Student: The target is the copper resistance protein CopZ from Eubacteriales.

Target sequence: MFKITVDVDGMQCGMCENHVNEAVRGAFPVKKVSSSHSKKQTVIITEQDIDEQELKAVIDGTGYESGAVKKEPYEKKGLFGFMK

Starting nanobody sequence: EVQLVESGGGLVQPGRSLTLSCAASGFTFDDYDDGWYRQAPGKQRELVAAIDDRRIYYADSVKGRFTISRDNAKNSIYLQMNSLRPEDTALYYCARAVERIFEPPKYYWGQGTQVTVSS

Predicted starting complex, target first:
């Protein structure tokens, strides 16, 4: 799985966050997406890799401004956090 | 209101079996980590078994004797305990971890069901 973090400027509240989340869900087969206006970020958990330029275009299409994109391997820990 | 409720505990003789059940309610649809913990008096709570959509874990002390499973359609988590020993005596808790992206995971616990293994 991948964790993709996108800087997003212009979100002001929870409605803005949900607008970005729904645009991403509608465009890509993501496992989880969440946005924070206070952190100015959208974070995506996905099993399939997502093209950065397509992702930025979808977020920009909401009327907010996408910035830097960071991709990294992701594995949730949960109750398995003690495992190697 | 979210809730985890355990059942199936009791008093049994060594070598016998029990099945614990955990009913989850009030949770939204999501991918959860579920598990069973136990705590004997005066001891620390320990993870016995855990399950998610890809992984299963067992503590070494129960491996080969206990089996965790879940039925997502029934929102239920199970622990089959075979070949029970006196050292398995404990209060058994169902637990669920919900991952959160911008916050630490949130952990939910049941109230526990007592398992007592004695002659």
């Amino acid at each position: 799985m991948f964790k993709i973090t996108v800087d997003v400027d212009g979100m002001q509240c929870g409605m803005c966050e949900n607008h970005v989340n729904e645009a991403v869900r509608g465009a890509f087969p993501v496992k989880k997406v969440s946005s924070s206006h206070s952190k100015k970020q959208t974070v995506i958990i996905t099993e399939q890799d997502i093209d950065e330029q397509e992702l930025k275009a979808v977020i920009d299409g909401t009327g907010y401004e996408s910035g830097a994109v960071k991709k990294e391997p992701y594995e949730k820990k949960g109750l398995f956090g003690f495992m190697k | 209101e979210v809730q985890l409720v355990e059942s199936g505990g009791g008093l049994v003789q060594p070598g016998r079996s029990l099945t614990l059940s955990c009913a989850a309610s009030g949770f939204t649809f999501d991918d959860y980590d579920d598990g069973w913990y136990r705590q004997a008096p005066g001891k620390q709570r320990e993870l016995v078994a855990a399950i998610d959509d890809r992984r299963i874990y067992y503590a070494d002390s129960v491996k080969g004797r206990f089996t965790i499973s879940r039925d997502n359609a029934k929102n239920s988590i199970y622990l089959q305990m075979n070949s029970l020993r006196p050292e398995d005596t404990a209060l058994y808790y169902c637990a669920r971890a919900v991952e959160r992206i911008f916050e630490p995971p949130k952990y939910y616990w049941g109230q526990g069901t007592q398992v007592t293994v004695s002659s």

Tutor: Every structure and effect here is computed rather than measured, with outcomes resting on how a predicted interface scores.

Student: Numbering each chain sequentially, what comes of changing the binder's isoleucine 56 to methionine?

Tutor: Predicted affinity is essentially unchanged, so the starting design remains the incumbent. Either side chain at this CDR2 position only grazes the target's Phe80, which suggests that exchanging one hydrophobic group for another matters little here.

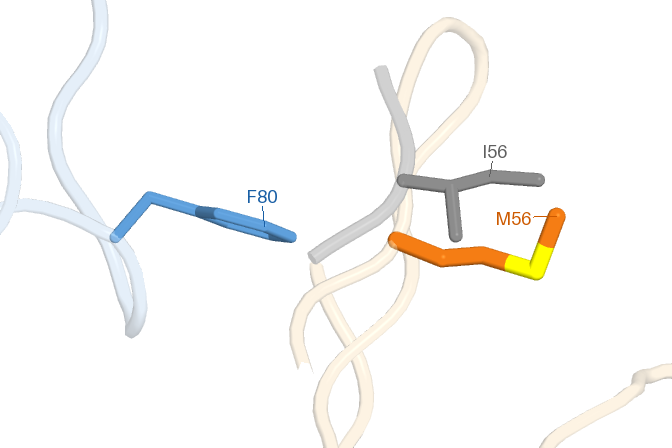
Isoleucine 56 to methionine beside target Phe80, with the old side chain gray, the new one orange and the target blue. The close-ups each come from a single predicted structure, whose polar contacts are dashed; the text follows the consensus of the predictions, so the two can differ.

Student: What about aspartate 33 to tyrosine, in CDR1?

Tutor: It is predicted to impair binding. Binder Asp33 forms a salt bridge with target Lys76, hydrogen-bonds to the backbone of Leu79 and rests against Leu79 and Phe80. The tyrosine design cannot be placed reliably, so we can only infer that a small acid suits this spot better than a bulky neutral ring.

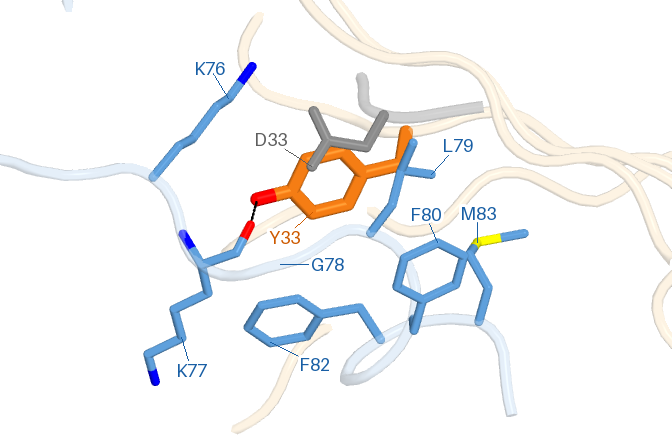
Aspartate 33 to tyrosine, with target residues including Lys76, Leu79 and Phe80.

Student: Suppose a design combines glycine 35 to isoleucine, isoleucine 51 to threonine and isoleucine 56 to tyrosine.

Tutor: That scores below the incumbent. Originally, binder Gly35 in CDR1 just reaches target Leu79, while the CDR2 isoleucines brush target Phe80. No dependable arrangement emerges afterward, and the contacts cannot say which replacement is responsible.

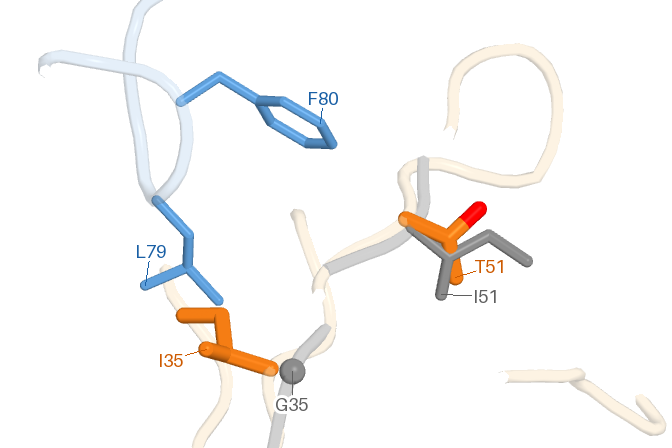
Glycine 35 to isoleucine and isoleucine 51 to threonine, overlaid on the earlier pose near target Leu79 and Phe80.

Student: And phenylalanine 29 to aspartate?

Tutor: Predicted affinity rises, and this design becomes the incumbent. The CDR1 phenylalanine has no consistent partner, whereas Asp29 makes a salt bridge with target Lys32. Nearby, binder Asp30 pairs with target Lys31, and binder Asp31 hydrogen-bonds to target Tyr74, although the binder's Asp33 and Asp53 lose their salt bridges. Extra negative charge plausibly suits these adjacent, positively charged lysines.

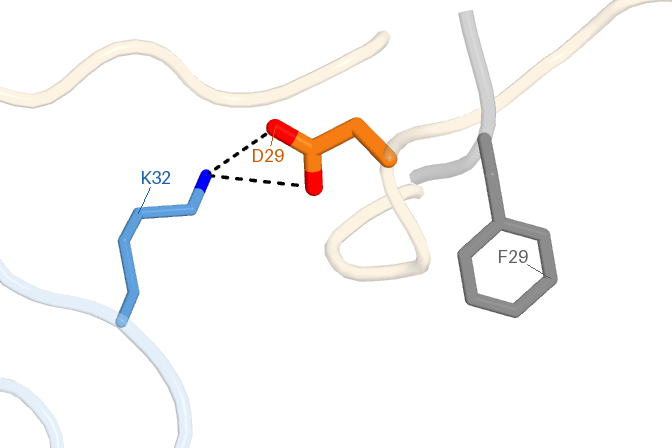
Phenylalanine 29 to aspartate beside target Lys32.

Student: How does aspartate 52 to threonine fare?

Tutor: The calculation disfavors it. Asp52, in the binder's CDR2, lies against target Phe80, which threonine hardly reaches. The new salt bridges from binder Asp29 and Asp30 also vanish, and although Asp33 regains its own, that may be too little compensation.

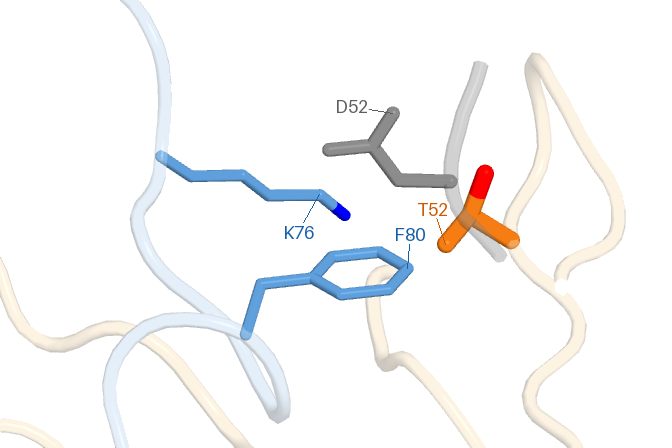
Aspartate 52 to threonine, with target Lys76 and Phe80.

Student: What does glycine 35 to tyrosine do?

Tutor: Predicted affinity falls. Like glycine, the tyrosine only skims target Leu79, but the nanobody shifts, and its Asp31 loses a salt bridge to target Lys32 and a hydrogen bond to Tyr74. Perhaps a large side chain at position 35 disturbs how the binder sits, which would also fit the earlier design with isoleucine there.

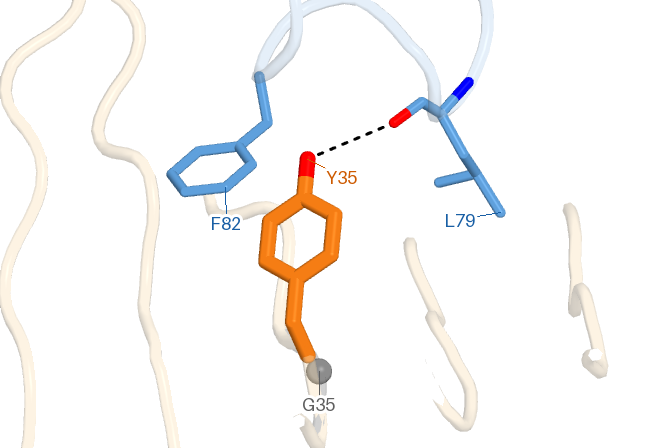
Glycine 35 to tyrosine near target Leu79 and Phe82, with the old binder overlaid on the new pose.

Student: What of aspartate 52 to threonine, valine 98 to aspartate and tyrosine 107 to phenylalanine together?

Tutor: This design scores far above the incumbent and takes its place, carrying Asp29 along. The binder settles differently. In its CDR3, Val98 has no lasting contact, but Asp98 forms a salt bridge with target Lys32. Binder Phe107 still leans on target Leu79, giving up the tyrosine's hydrogen bond to the Gly78 backbone. Binder Thr52 has no regular partner, while Thr28 gains a hydrogen bond to target Arg25.

Another acid at Lys32 is an appealing explanation, but no design isolates it. Since Thr52 alone is disfavored, the gain presumably needs one or both CDR3 replacements.

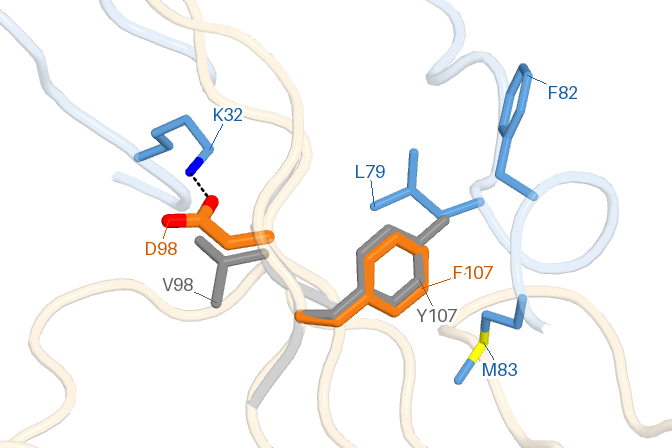
Tyrosine 107 to phenylalanine and valine 98 to aspartate with target Lys32, Leu79, Phe82 and Met83, the old binder overlaid on the new pose.

Student: How about isoleucine 101 to tryptophan?

Tutor: It is predicted to impair binding severely. Ile101, in the binder's CDR3, nestles against Lys32, Ser34 and Val43 on the target's strands. With tryptophan there is no trustworthy pose, possibly because its double ring is too large for a site that accommodates a compact, branched group.

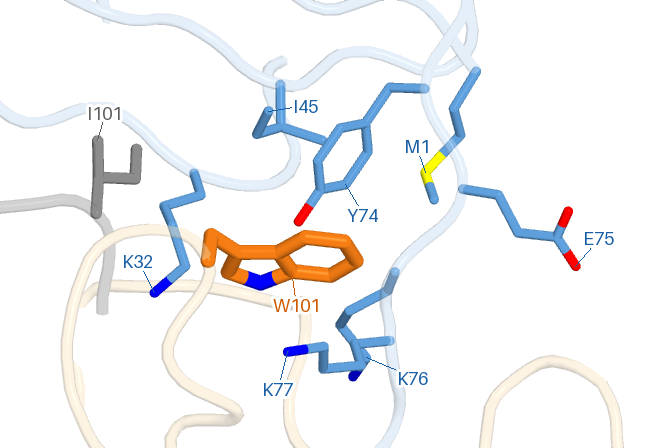
Isoleucine 101 to tryptophan overlaid on the earlier pose, with target residues including Lys32, Ile45 and Tyr74.

Student: And threonine 28 to asparagine, with tyrosine 32 to phenylalanine and phenylalanine 102 to tyrosine?

Tutor: By the score, that is far inferior. Binder Asn28 still touches target Arg25 but lacks threonine's hydrogen bond, and either ring at binder position 32 scarcely meets target Lys76. In CDR3, Phe102 spreads across target Ser34, Ser35, Ser36, Lys39, Gln41 and Val43, whereas tyrosine lets go of Gln41 and Val43. Binder Asp29 also loses its salt bridge. Any of these losses could contribute.

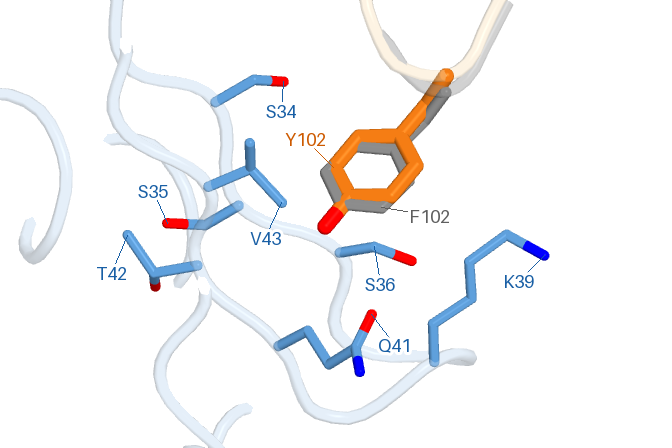
Phenylalanine 102 to tyrosine, with target residues including Ser34, Lys39, Gln41 and Val43.

Student: What happens with phenylalanine 102 to histidine alone?

Tutor: It scores below the incumbent. Histidine hydrogen-bonds to target Ser34 and Gln41 and stays against the serines and Val43, but no longer packs against Lys39 or Gln41. Broad coverage by a nonpolar ring seems worth more than the new hydrogen bonds, perhaps because polar groups must give up water to form them.

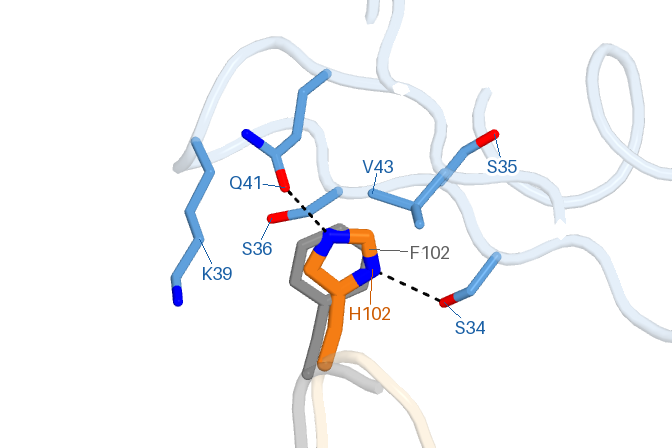
Phenylalanine 102 to histidine among target Ser34, Ser35, Ser36, Lys39, Gln41 and Val43.

Student: Elsewhere in CDR3, what about glutamate 99 to tyrosine?

Tutor: Predicted affinity falls sharply. Binder Glu99 lies along target Lys76, Lys77 and Leu79 and hydrogen-bonds to the backbone of Lys77 and Gly78. Tyrosine keeps contact with Lys77 and bonds through its own backbone to target Lys32, but the hydrogen bonds to the loop disappear, as does binder Asp29's salt bridge. A carboxylate is a good acceptor for backbone amides, which probably helps it hold this loop.

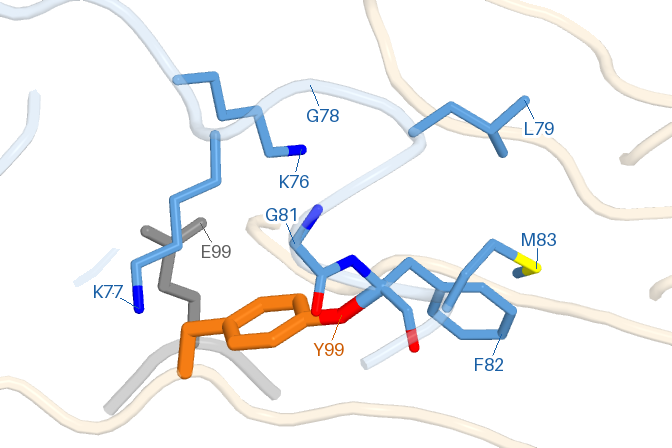
Glutamate 99 to tyrosine, with target residues including Lys76, Lys77, Gly78 and Leu79.

Student: And if aspartate 31 to glutamate and tyrosine 32 to glutamine accompany glutamate 99 to tyrosine?

Tutor: The calculation strongly disfavors that design. In the incumbent, Asp31 touches target Lys31, forms a salt bridge with Lys32 and bonds through its backbone to Lys76, while binder Tyr32 is marginal. The new complex is too uncertain to interpret. Tyr99 is very costly alone, so this tells us little about its companions.

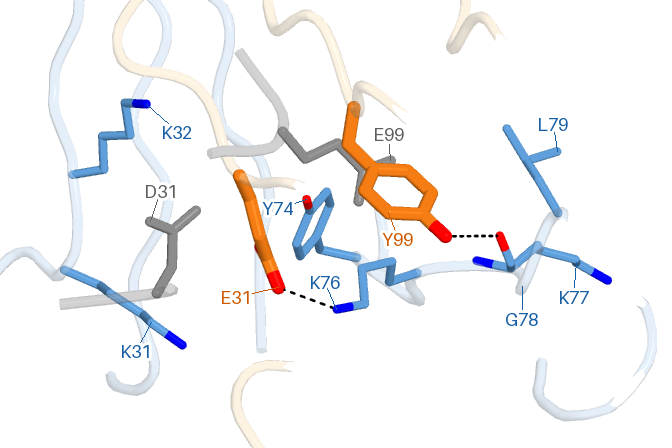
Glutamate 99 to tyrosine and aspartate 31 to glutamate, with target residues including Lys31, Lys32 and Lys76.

Student: Consider threonine 52 to tryptophan, phenylalanine 102 to serine and phenylalanine 107 to valine.

Tutor: Together they score far below the incumbent, with no reliable placement. Serine is probably too small to cover the target's strands as Phe102 does, valine may fall short of target Leu79, and tryptophan adds bulk where threonine has no stable contact. Their effects cannot be separated.

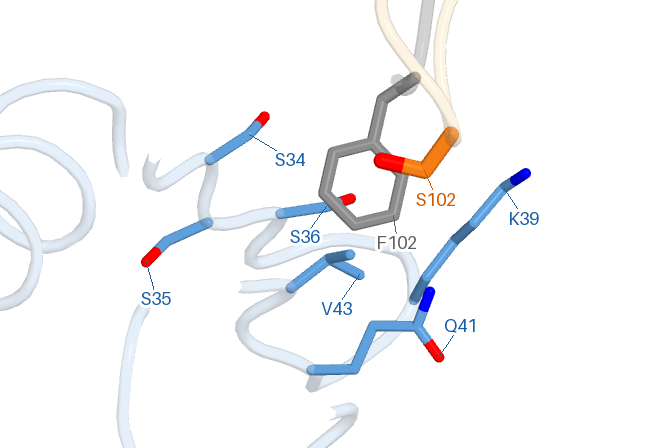
Phenylalanine 102 to serine, with target Ser34, Ser35, Ser36, Lys39, Gln41 and Val43.

Student: What follows from aspartate 29 to leucine?

Tutor: A large fall in predicted affinity. Binder Asp29 both touches target Lys32 and pairs with its charge, while leucine merely brushes target Lys31. Neighboring contacts rearrange too, and binder Thr28 loses its hydrogen bond to target Arg25. With phenylalanine and leucine both inferior to aspartate by the score, charge appears more useful here than hydrophobic bulk.

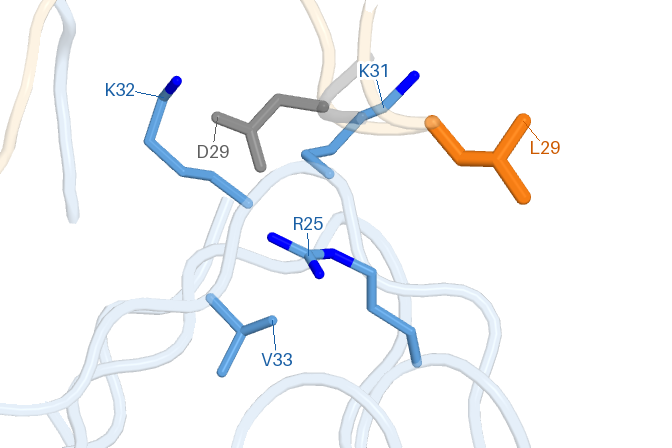
Aspartate 29 to leucine near target Arg25, Lys31, Lys32 and Val33.

Student: And phenylalanine 102 to leucine?

Tutor: That is predicted to impair binding greatly. Phenylalanine's broad contact with the target's strands gives way to a complex with no well-defined pose. Hydrophobicity alone seems insufficient, and since histidine costs less, a flat aromatic shape may be what matters.

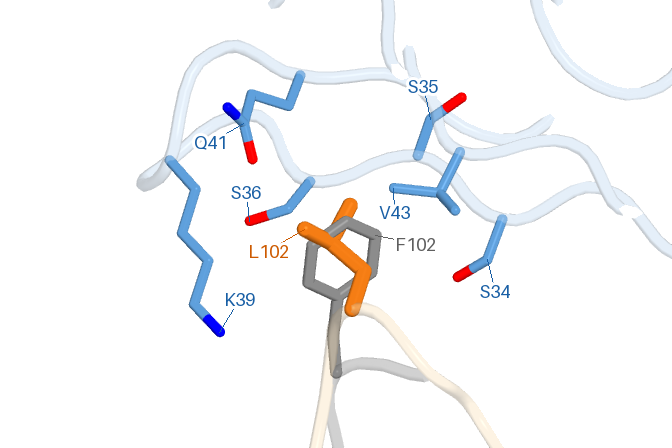
Phenylalanine 102 to leucine beside target Ser34, Ser35, Ser36, Lys39, Gln41 and Val43.

Student: How does aspartate 34 to phenylalanine, in CDR1, compare?

Tutor: It is far inferior by the score. The aspartate only grazes target Phe80, and the phenylalanine only grazes Leu79, so direct contacts explain little. The binder moves, however, breaking the links from its Thr28 to target Arg25 and its Asp29 to target Lys32. The cost may arise indirectly, through the positioning of CDR1.

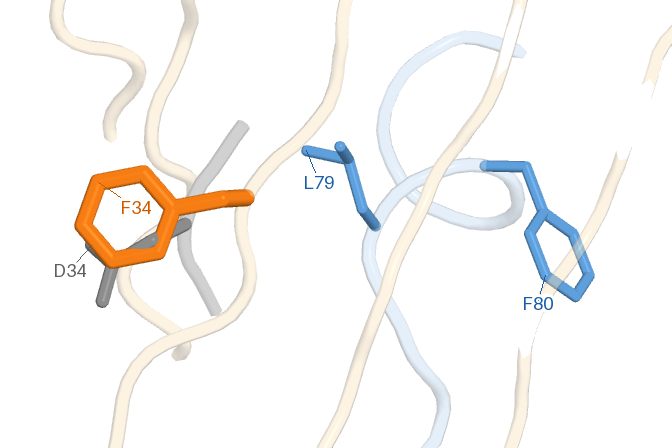
Aspartate 34 to phenylalanine near target Leu79 and Phe80.

Student: What about aspartate 30 to arginine, tyrosine 32 to phenylalanine and glutamate 99 to glycine?

Tutor: The combination is disfavored by the calculation. Binder Arg30 keeps the backbone pairing with target Lys31 and hydrogen-bonds to the target's backbone at Pro29 and Val30, but forfeits aspartate's salt bridge to Lys31. Binder Phe32 stays peripheral. Gly99 has no side chain to bond with target Lys77 and Gly78. Losing the acids is a plausible cause, though neither replacement is tested alone.

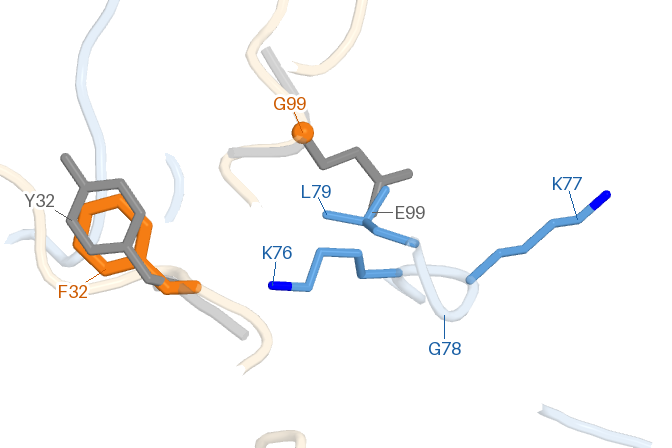
Glutamate 99 to glycine and tyrosine 32 to phenylalanine, with target Lys76, Lys77, Gly78 and Leu79.

Student: Which design stands highest overall?

Tutor: The one carrying phenylalanine 29 to aspartate, aspartate 52 to threonine, valine 98 to aspartate and tyrosine 107 to phenylalanine. It scores far above the start, and its interface is predicted with moderate confidence.

Its sequence is: EVQLVESGGGLVQPGRSLTLSCAASGFTDDDYDDGWYRQAPGKQRELVAAITDRRIYYADSVKGRFTISRDNAKNSIYLQMNSLRPEDTALYYCARADERIFEPPKFYWGQGTQVTVSS

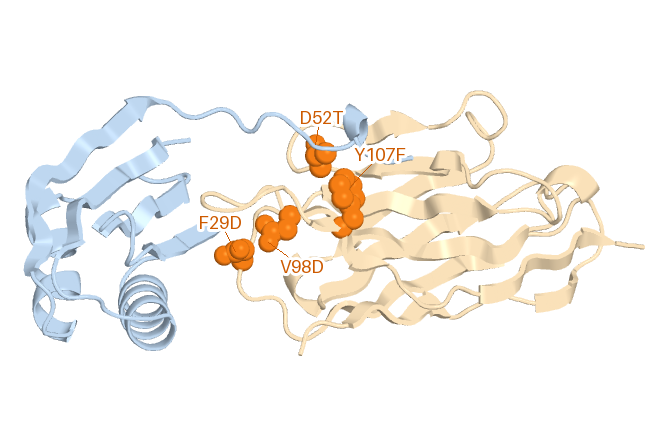
The whole final complex, with the target pale blue, the binder pale orange and side chains that differ from the start as orange spheres.

Student: So what does this target want from a binder?

Tutor: The predictions favor acids facing the target's Lys31 and Lys32. The binder supplies aspartates at 29, 30, 31, 53 and 98, with the clearest evidence for Asp29. Along the target's loop from Lys76 to Leu79, they favor keeping binder Asp33 and Glu99, whose carboxylates bond to the backbone.

They also favor well-fitted nonpolar groups: the binder's compact Ile101 and aromatic Phe102 against the target's strands. In the best design, binder Ala97, Pro105 and Phe107 also gather around target Leu79, and binder Thr28 hydrogen-bonds to target Arg25, though their separate contributions are untested.

The calculations disfavor trading the acids at binder positions 29, 33 and 99 for hydrophobic or aromatic groups, putting large rings at 34, 35 or 101, and exchanging Phe102 for a smaller or more polar side chain. Even positions that hardly meet the target deserve care, because added bulk there can shift the whole modelled interface.